# Mutations at a nanobody interface with a NirD/YgiW/YdeI family protein

The binder covered a patch of β-strands and adjoining loops on its target, a NirD/YgiW/YdeI family stress tolerance protein from Mesorhizobium sp. YM1C-6-2. This surface combined small residues, hydrophobic side chains and exposed backbone. All structures and binding effects described here were predicted by computation, and none was measured.

Target sequence: MHSSLGSVQSNVTIVEQARTARVGSRVSLTGSLKKEVRRAQYLFRDATGDIRVRIERKFWRGPEVTSTTVLQLRGKVETDVRGRFVDVYYFRILD

Starting nanobody (VHH) sequence: EVQLVESGGGLVQAGGSLRLSCVASGITVSNSLLAWYRQPPGNERDWVATIFKSLILYADSVKGRFTVSRDNAKNTLYLQMNSLEPEDTATYYCWDVQLDIWGQGTLVTVSS

Here is the predicted structure of the unmutated complex.
Amino acid sequence: MHSSLGSVQSNVTIVEQARTARVGSRVSLTGSLKKEVRRAQYLFRDATGDIRVRIERKFWRGPEVTSTTVLQLRGKVETDVRGRFVDVYYFRILD
Amino acid sequence: EVQLVESGGGLVQAGGSLRLSCVASGITVSNSLLAWYRQPPGNERDWVATIFKSLILYADSVKGRFTVSRDNAKNTLYLQMNSLEPEDTATYYCWDVQLDIWGQGTLVTVSS
């Protein structure tokens, strides 16, 4: 297994890639939130699949986000006791 | 009701080209998250490309050979397929990702 602390893959742009990327990899995904599965955690869907994302309430500003709102989010691949997720540090509504 | 109708499939020799169309009704292609998928005979559907507004993403297997575009006046999504290979043989579908609505598909057969 090849890895180093702080190593980040730079071209993760679809959920399918994010599901296999190394922990700490930065991602830039475009899709929509399908449902809240837990406090501040959502199922995010793009054309290649679904992945759990964490978006803290402090990021919820401006217009309403619904299941049909298309978002670009940026985050890092992380793990917890429930498995792999993307920890989001930025998103915007695409219009 | 929302409908997606693909057309333009057919038989083509390796190295050839085809342009597929997906005519939409009930949605606006310029404001929808749309994808092309394909299902090779006896296999599962594979992602081909995604388009939303100016964002276009391609699967590695088609990058440089396939181009997605749309005509907003005709409410139509296109897939231009060049340098076709026998491995591109599949039924091609357009898909509204958020509504989970698929077209009926159009068959592309690439002969060697």
């Amino acid at each position: 297994m090849h890895s180093s602390l702080g190593s980040v893959q730079s071209n993760v742009t679809i959920v399918e890639q994010a599901r296999t990327a190394r922990v700490g990899s930065r991602v830039s995904l475009t899709g929509s939130l399908k449902k809240e599965v837990r406090r501040a955690q959502y199922l995010f869907r793009d054309a290649t699949g679904d992945i759990r994302v964490r978006i803290e309430r402090k990021f919820w500003r401006g217009p309403e986000v619904t299941s049909t709102t298309v978002l670009q989010l940026r985050g890092k691949v992380e793990t917890d006791v429930r498995g792999r997720f993307v920890d989001v540090y930025y998103f915007r509504i695409l219009d | 009701e929302v409908q997606l109708v693909e057309s333009g499939g057919g038989l083509v020799q390796a190295g050839g080209s085809l342009r597929l169309s997906c005519v939409a009704s009930g949605i606006t292609v310029s404001n929808s998250l749309l994808a092309w998928y394909r299902q090779p005979p006896g296999n599962e559907r594979d992602w081909v490309a995604t388009i939303f507004k100016s964002l276009i993403l391609y699967a590695d297997s088609v990058k440089g050979r396939f181009t997605v575009s749309r005509d907003n006046a005709k409410n139509t999504l296109y897939l231009q397929m060049n340098s076709l290979e026998p491995e591109d043989t599949a039924t091609y579908y357009c898909w509204d990702v958020q509504l989970d609505i698929w077209g009926q598909g159009t068959l592309v057969t690439v002969s060697s």

Residues were numbered sequentially along each chain, without an antibody numbering scheme. At the start, binder Thr50, Trp95 and Val97 surrounded target Ala47, whose backbone formed a hydrogen bond with framework Tyr37. Framework Trp47 rested against target Ile14 and Thr48. Each step mutated the running best, initially this design, and was compared with it.

## Ile56→Leu and Gln98→Arg

Combining Ile56→Leu with Gln98→Arg gave a large predicted loss. In CDR3, Gln98 had lain against target Thr68 and hydrogen-bonded to its backbone, whereas Ile56 in CDR2 had no steady contact. The variant could not be placed reliably, so its contacts and each mutation's share of the loss were unknown.

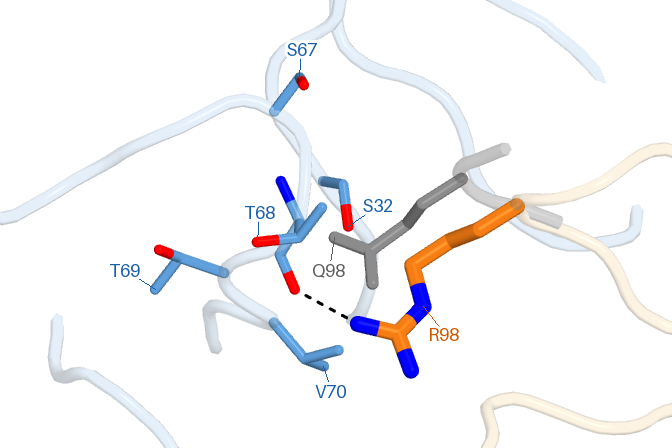
Binder Gln98→Arg, with the old side chain in gray, the new one in orange, and target residues including Ser32, Thr68 and Val70 in blue. Dashes in these pictures mark polar contacts in a single prediction; the discussion ignores those that don't recur across predictions.

## Leu33→Trp and Gln98→Ile

Leu33→Trp with Gln98→Ile came out about level in the prediction and was not kept. Leu33 in CDR1 had only grazed target Gly31 and Val70, while the broad tryptophan ring covered Thr30, Gly31, Asp46 and Ala47. Binder Ile98 lost the hydrogen bond to target Thr68, but lay against Thr68 and Val70 and bonded to Lys34 through its own backbone.

Elsewhere, target Arg45 gained contact with binder Trp95 and a salt bridge with Asp100, while binder Phe52 and Leu55 parted from target Leu94 and Thr30, respectively. These changes may have offset one another.

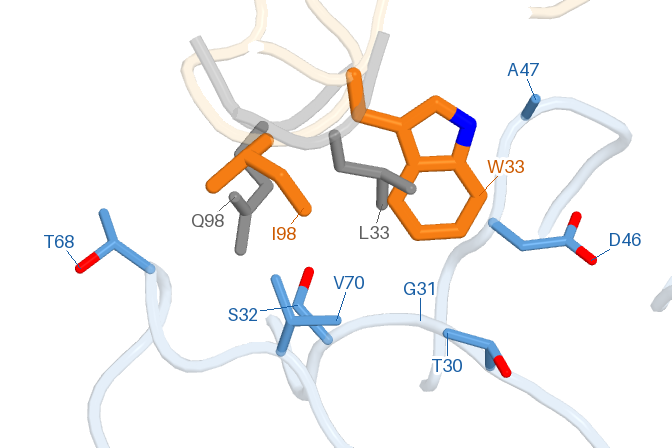
Binder Leu33→Trp and Gln98→Ile among target residues including Gly31, Asp46, Thr68 and Val70.

## Leu33→Val and Leu55→Met

The calculation strongly disfavored Leu33→Val with Leu55→Met. The shorter valine kept only a glancing contact with target Val70, and methionine in CDR2 met target Thr30 as leucine had. Reduced reach and a more flexible side chain may have contributed, but such small contact changes did not explain the size of the loss.

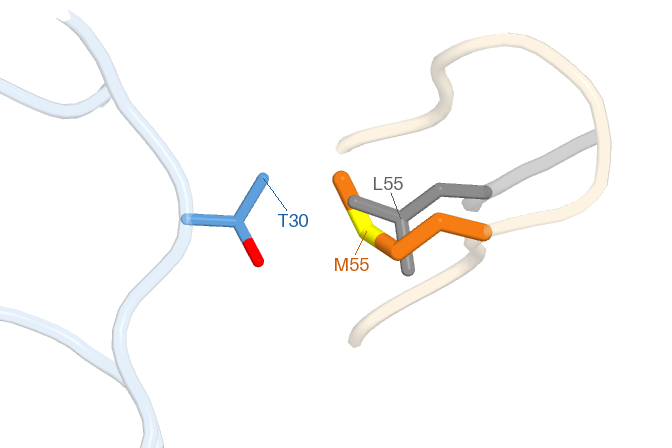
Binder Leu55→Met beside target Thr30.

## Leu57→Arg

On its own, Leu57→Arg underperformed in silico. This CDR2 leucine had brushed target Thr13 and Ile14, and arginine made fuller contact with Thr13. Bringing a charge to the interface without a salt bridge may have cost more than the added contact returned.

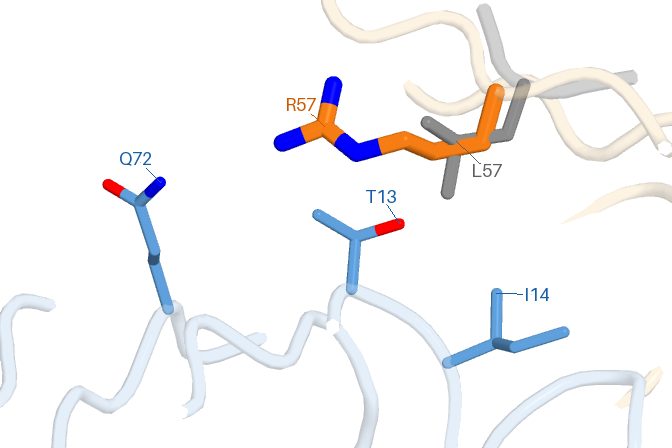
Binder Leu57→Arg with target Thr13, Ile14 and Gln72.

## Trp95→Tyr and Val97→Tyr

The pair Trp95→Tyr and Val97→Tyr came out far behind in the prediction. Both original CDR3 residues had touched target Ala47, and no dependable arrangement emerged for the variant. Shrinking one side chain while enlarging the other plausibly spoiled the fit around the alanine.

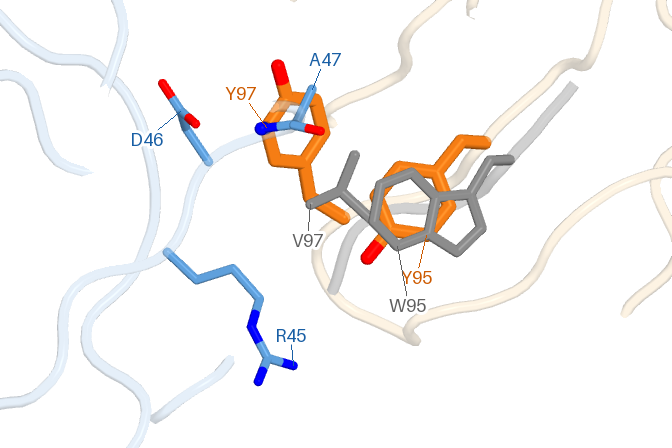
Binder Trp95→Tyr and Val97→Tyr near target Arg45, Asp46 and Ala47.

## Phe52→Asn

Phe52→Asn was expected to hurt binding greatly. The CDR2 phenylalanine had rested on target Val70 and Leu94, and the variant's placement was uncertain. A small polar amide was probably a poor partner for these hydrophobic side chains.

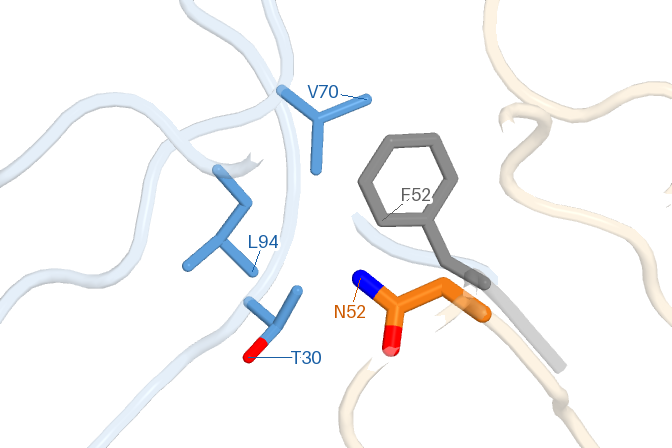
Binder Phe52→Asn with target Thr30, Val70 and Leu94.

## Val97→Ala

A large predicted loss followed Val97→Ala. Valine had helped enclose target Ala47, and the alanine variant yielded no reliable complex. Since only two methyl groups were removed, the result suggested that close nonpolar packing mattered here.

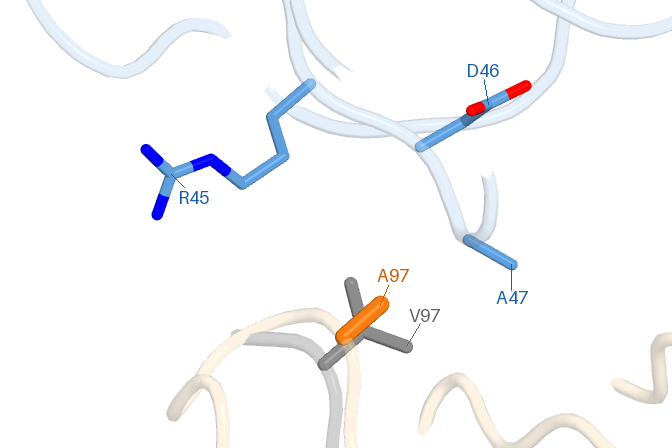
Binder Val97→Ala beside target Arg45, Asp46 and Ala47.

## Thr50→Arg and Phe52→Leu

Together, Thr50→Arg and Phe52→Leu underperformed badly in silico. In CDR2, Thr50 had contacted target Ala47, and Phe52 had covered Val70 and Leu94. The new contacts could not be established. Arginine may have crowded the alanine, or leucine may have covered too little of the hydrophobic patch.

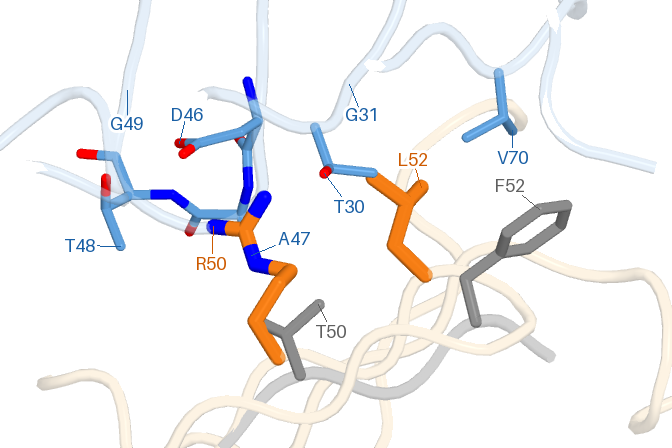
Binder Thr50→Arg and Phe52→Leu, laid onto the earlier design's pose, near target Thr30, Ala47, Thr48 and Val70.

## Val97→His and Gln98→Leu

Val97→His with Gln98→Leu was heavily disfavored by the calculation. No trustworthy binding geometry was obtained. Histidine was larger and more polar than the valine beside target Ala47, and leucine lacked an amide to offer the backbone of target Thr68. Either difference could have mattered.

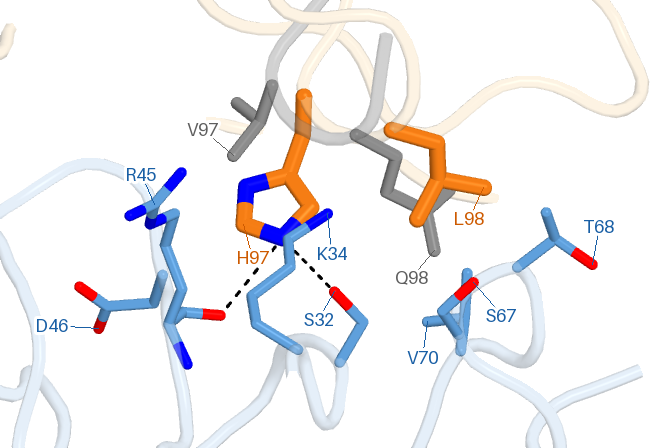
Binder Val97→His and Gln98→Leu among target residues including Ser32, Arg45 and Thr68.

## Lys53→Gln and Gln98→Tyr

The step combining Lys53→Gln and Gln98→Tyr fell far behind in the prediction. Binder Lys53, in CDR2, and Gln98 had hydrogen-bonded to the target backbone at Asp95 and Thr68, respectively. Both bonds may have been disturbed, but the modelled complex was too uncertain to tell.

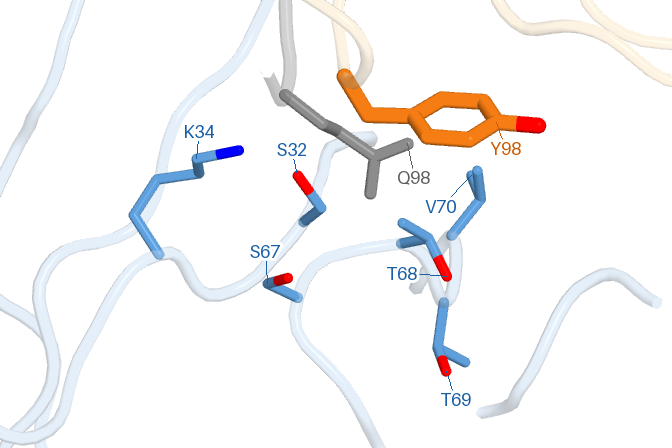
Binder Gln98→Tyr near target Ser32, Lys34, Thr68 and Val70.

## Leu33→Ala and Ala35→Asp

Leu33→Ala with Ala35→Asp produced a large predicted loss. These CDR1 residues had made only light contact, Leu33 with target Gly31 and Val70, and Ala35 with target Ala47. The variant's position was unresolved, leaving a gap at position 33 or a buried charge at position 35 as possible causes.

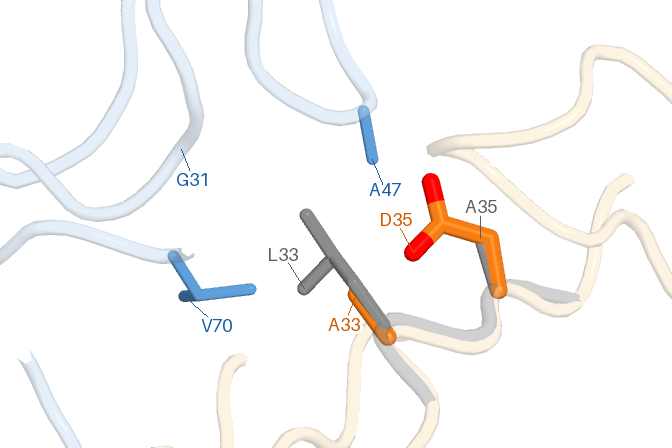
Binder Leu33→Ala and Ala35→Asp, laid onto the earlier design's pose, with target Gly31, Ala47 and Val70.

## Phe52→Trp

The calculation strongly disfavored Phe52→Trp. Tryptophan lay against target Val70 and Leu94 just as phenylalanine had, so the contacts did not account for the loss. Taken with the asparagine result, this suggested that the site required a particular ring size as well as hydrophobicity.

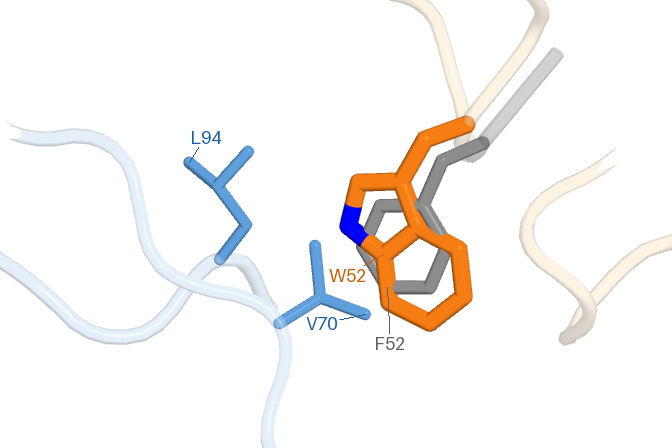
Binder Phe52→Trp beside target Val70 and Leu94.

## Leu33→Phe and Leu57→Gln

Leu33→Phe with Leu57→Gln gave a predicted gain and became the running best. Both leucines had made only marginal contact. Phe33 now lay against target Gly31 and Asp46, and Gln57 hydrogen-bonded to the backbone of target Thr13. A flat ring plausibly suited the surface left open by glycine, while a neutral amide could bond to backbone without arginine's charge. This step did not separate their contributions.

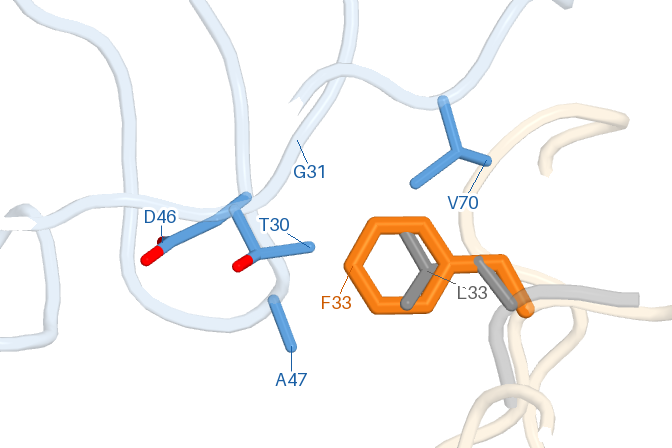
Binder Leu33→Phe among target residues including Gly31, Asp46 and Val70.

## Leu55→Phe

Added to that design, Leu55→Phe outperformed it in silico and was carried forward. Leucine had contacted target Thr30, and phenylalanine reached both Thr30 and Leu94, probably extending the hydrophobic cover provided by binder Phe52. Elsewhere, binder Gln57 gained a further hydrogen bond to target Thr13, and binder Val97 met target Arg45, so part of the benefit may have been indirect.

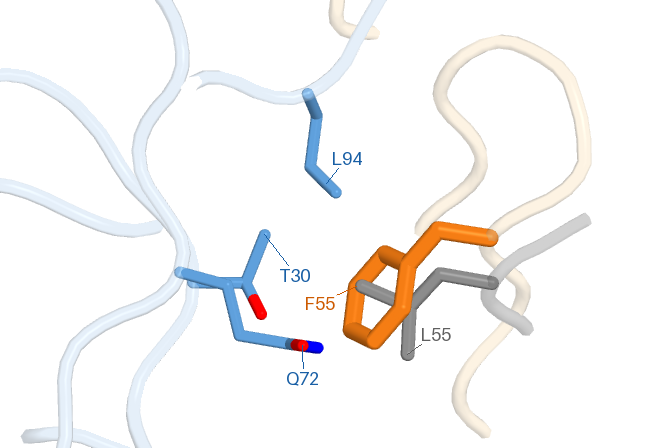
Binder Leu55→Phe with target Thr30, Gln72 and Leu94.

## Phe33→Val

Phe33→Val came out behind in the prediction. In the running best, the ring had covered target Gly31, Asp46 and Val70, whereas valine merely skimmed Val70. Binder Val97 also lost its contact with target Arg45. This single mutation supported a role for phenylalanine itself, probably through its greater reach.

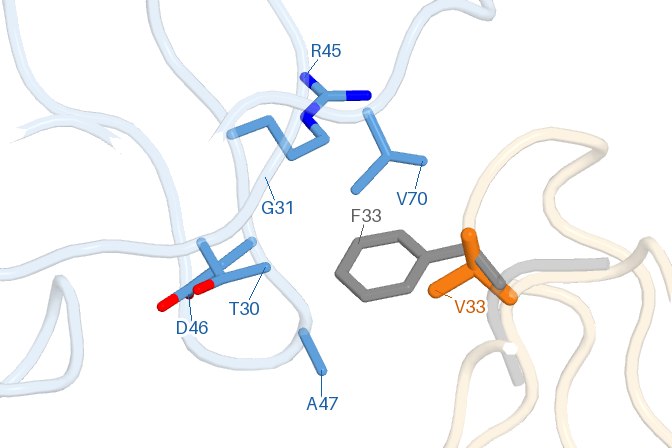
Binder Phe33→Val near target Gly31, Arg45, Asp46 and Val70.

## Phe55→Trp and Gln57→Thr

Phe55→Trp with Gln57→Thr was expected to hurt binding severely. Tryptophan kept contact with target Leu94 but exchanged Thr30 for Arg92. Threonine lost the hydrogen bonds to target Thr13 and scarcely reached Thr13 or Ile14. Either the displaced ring or the shorter polar side chain could have caused the loss.

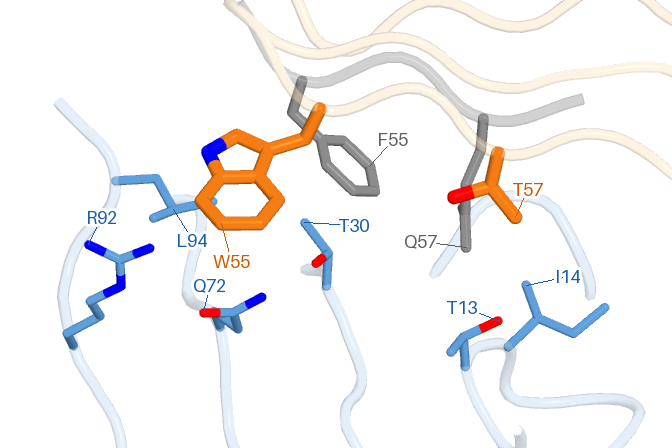
Binder Phe55→Trp and Gln57→Thr among target residues including Thr13, Thr30, Arg92 and Leu94.

## The design with Leu33→Phe, Leu55→Phe and Leu57→Gln

The overall best carried Leu33→Phe, Leu55→Phe and Leu57→Gln. It came out far ahead of the starting design in the prediction, and its interface was modelled with confidence.

Final nanobody sequence: EVQLVESGGGLVQAGGSLRLSCVASGITVSNSFLAWYRQPPGNERDWVATIFKSFIQYADSVKGRFTVSRDNAKNTLYLQMNSLEPEDTATYYCWDVQLDIWGQGTLVTVSS

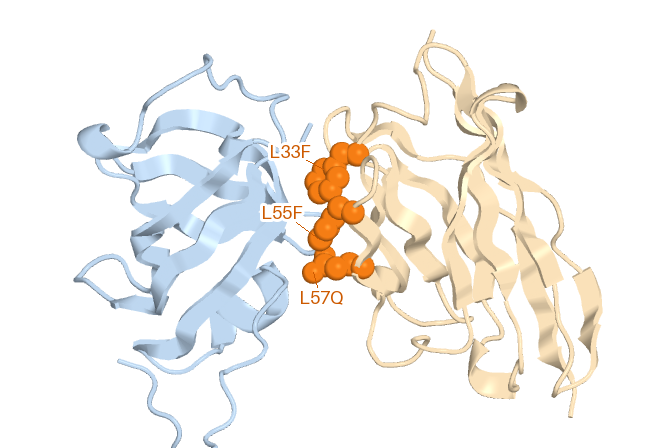
The whole final complex, with the target in pale blue, the binder in pale orange and the side chains that differ from the start as orange spheres.

The predictions favored a binder that enclosed target Ala47 with Thr50, Trp95 and a compact, branched Val97. Framework Tyr37 and Trp47 kept their contacts but were never varied. Phenylalanine was favored at binder position 33, over target Gly31, Asp46 and Val70; at 52, over Val70 and Leu94; and at 55, across Thr30 and Leu94. The favored design also used neutral amides for hydrogen bonding, with Gln57 engaging target Thr13 and Gln98 engaging target Ser32 and Thr68. Neither glutamine's contribution was isolated, and isoleucine at 98 was tolerated alongside Trp33.

The clearest choices to avoid, according to the single-mutation predictions, were valine at binder position 33, asparagine or tryptophan at 52, arginine at 57 and alanine at 97. Paired mutations also cautioned against adding charge or bulk around target Ala47. Overall, the calculation favored a snug fit around that alanine, phenyl rings over the neighboring surface, and uncharged polar side chains long enough to reach the target's loop backbone.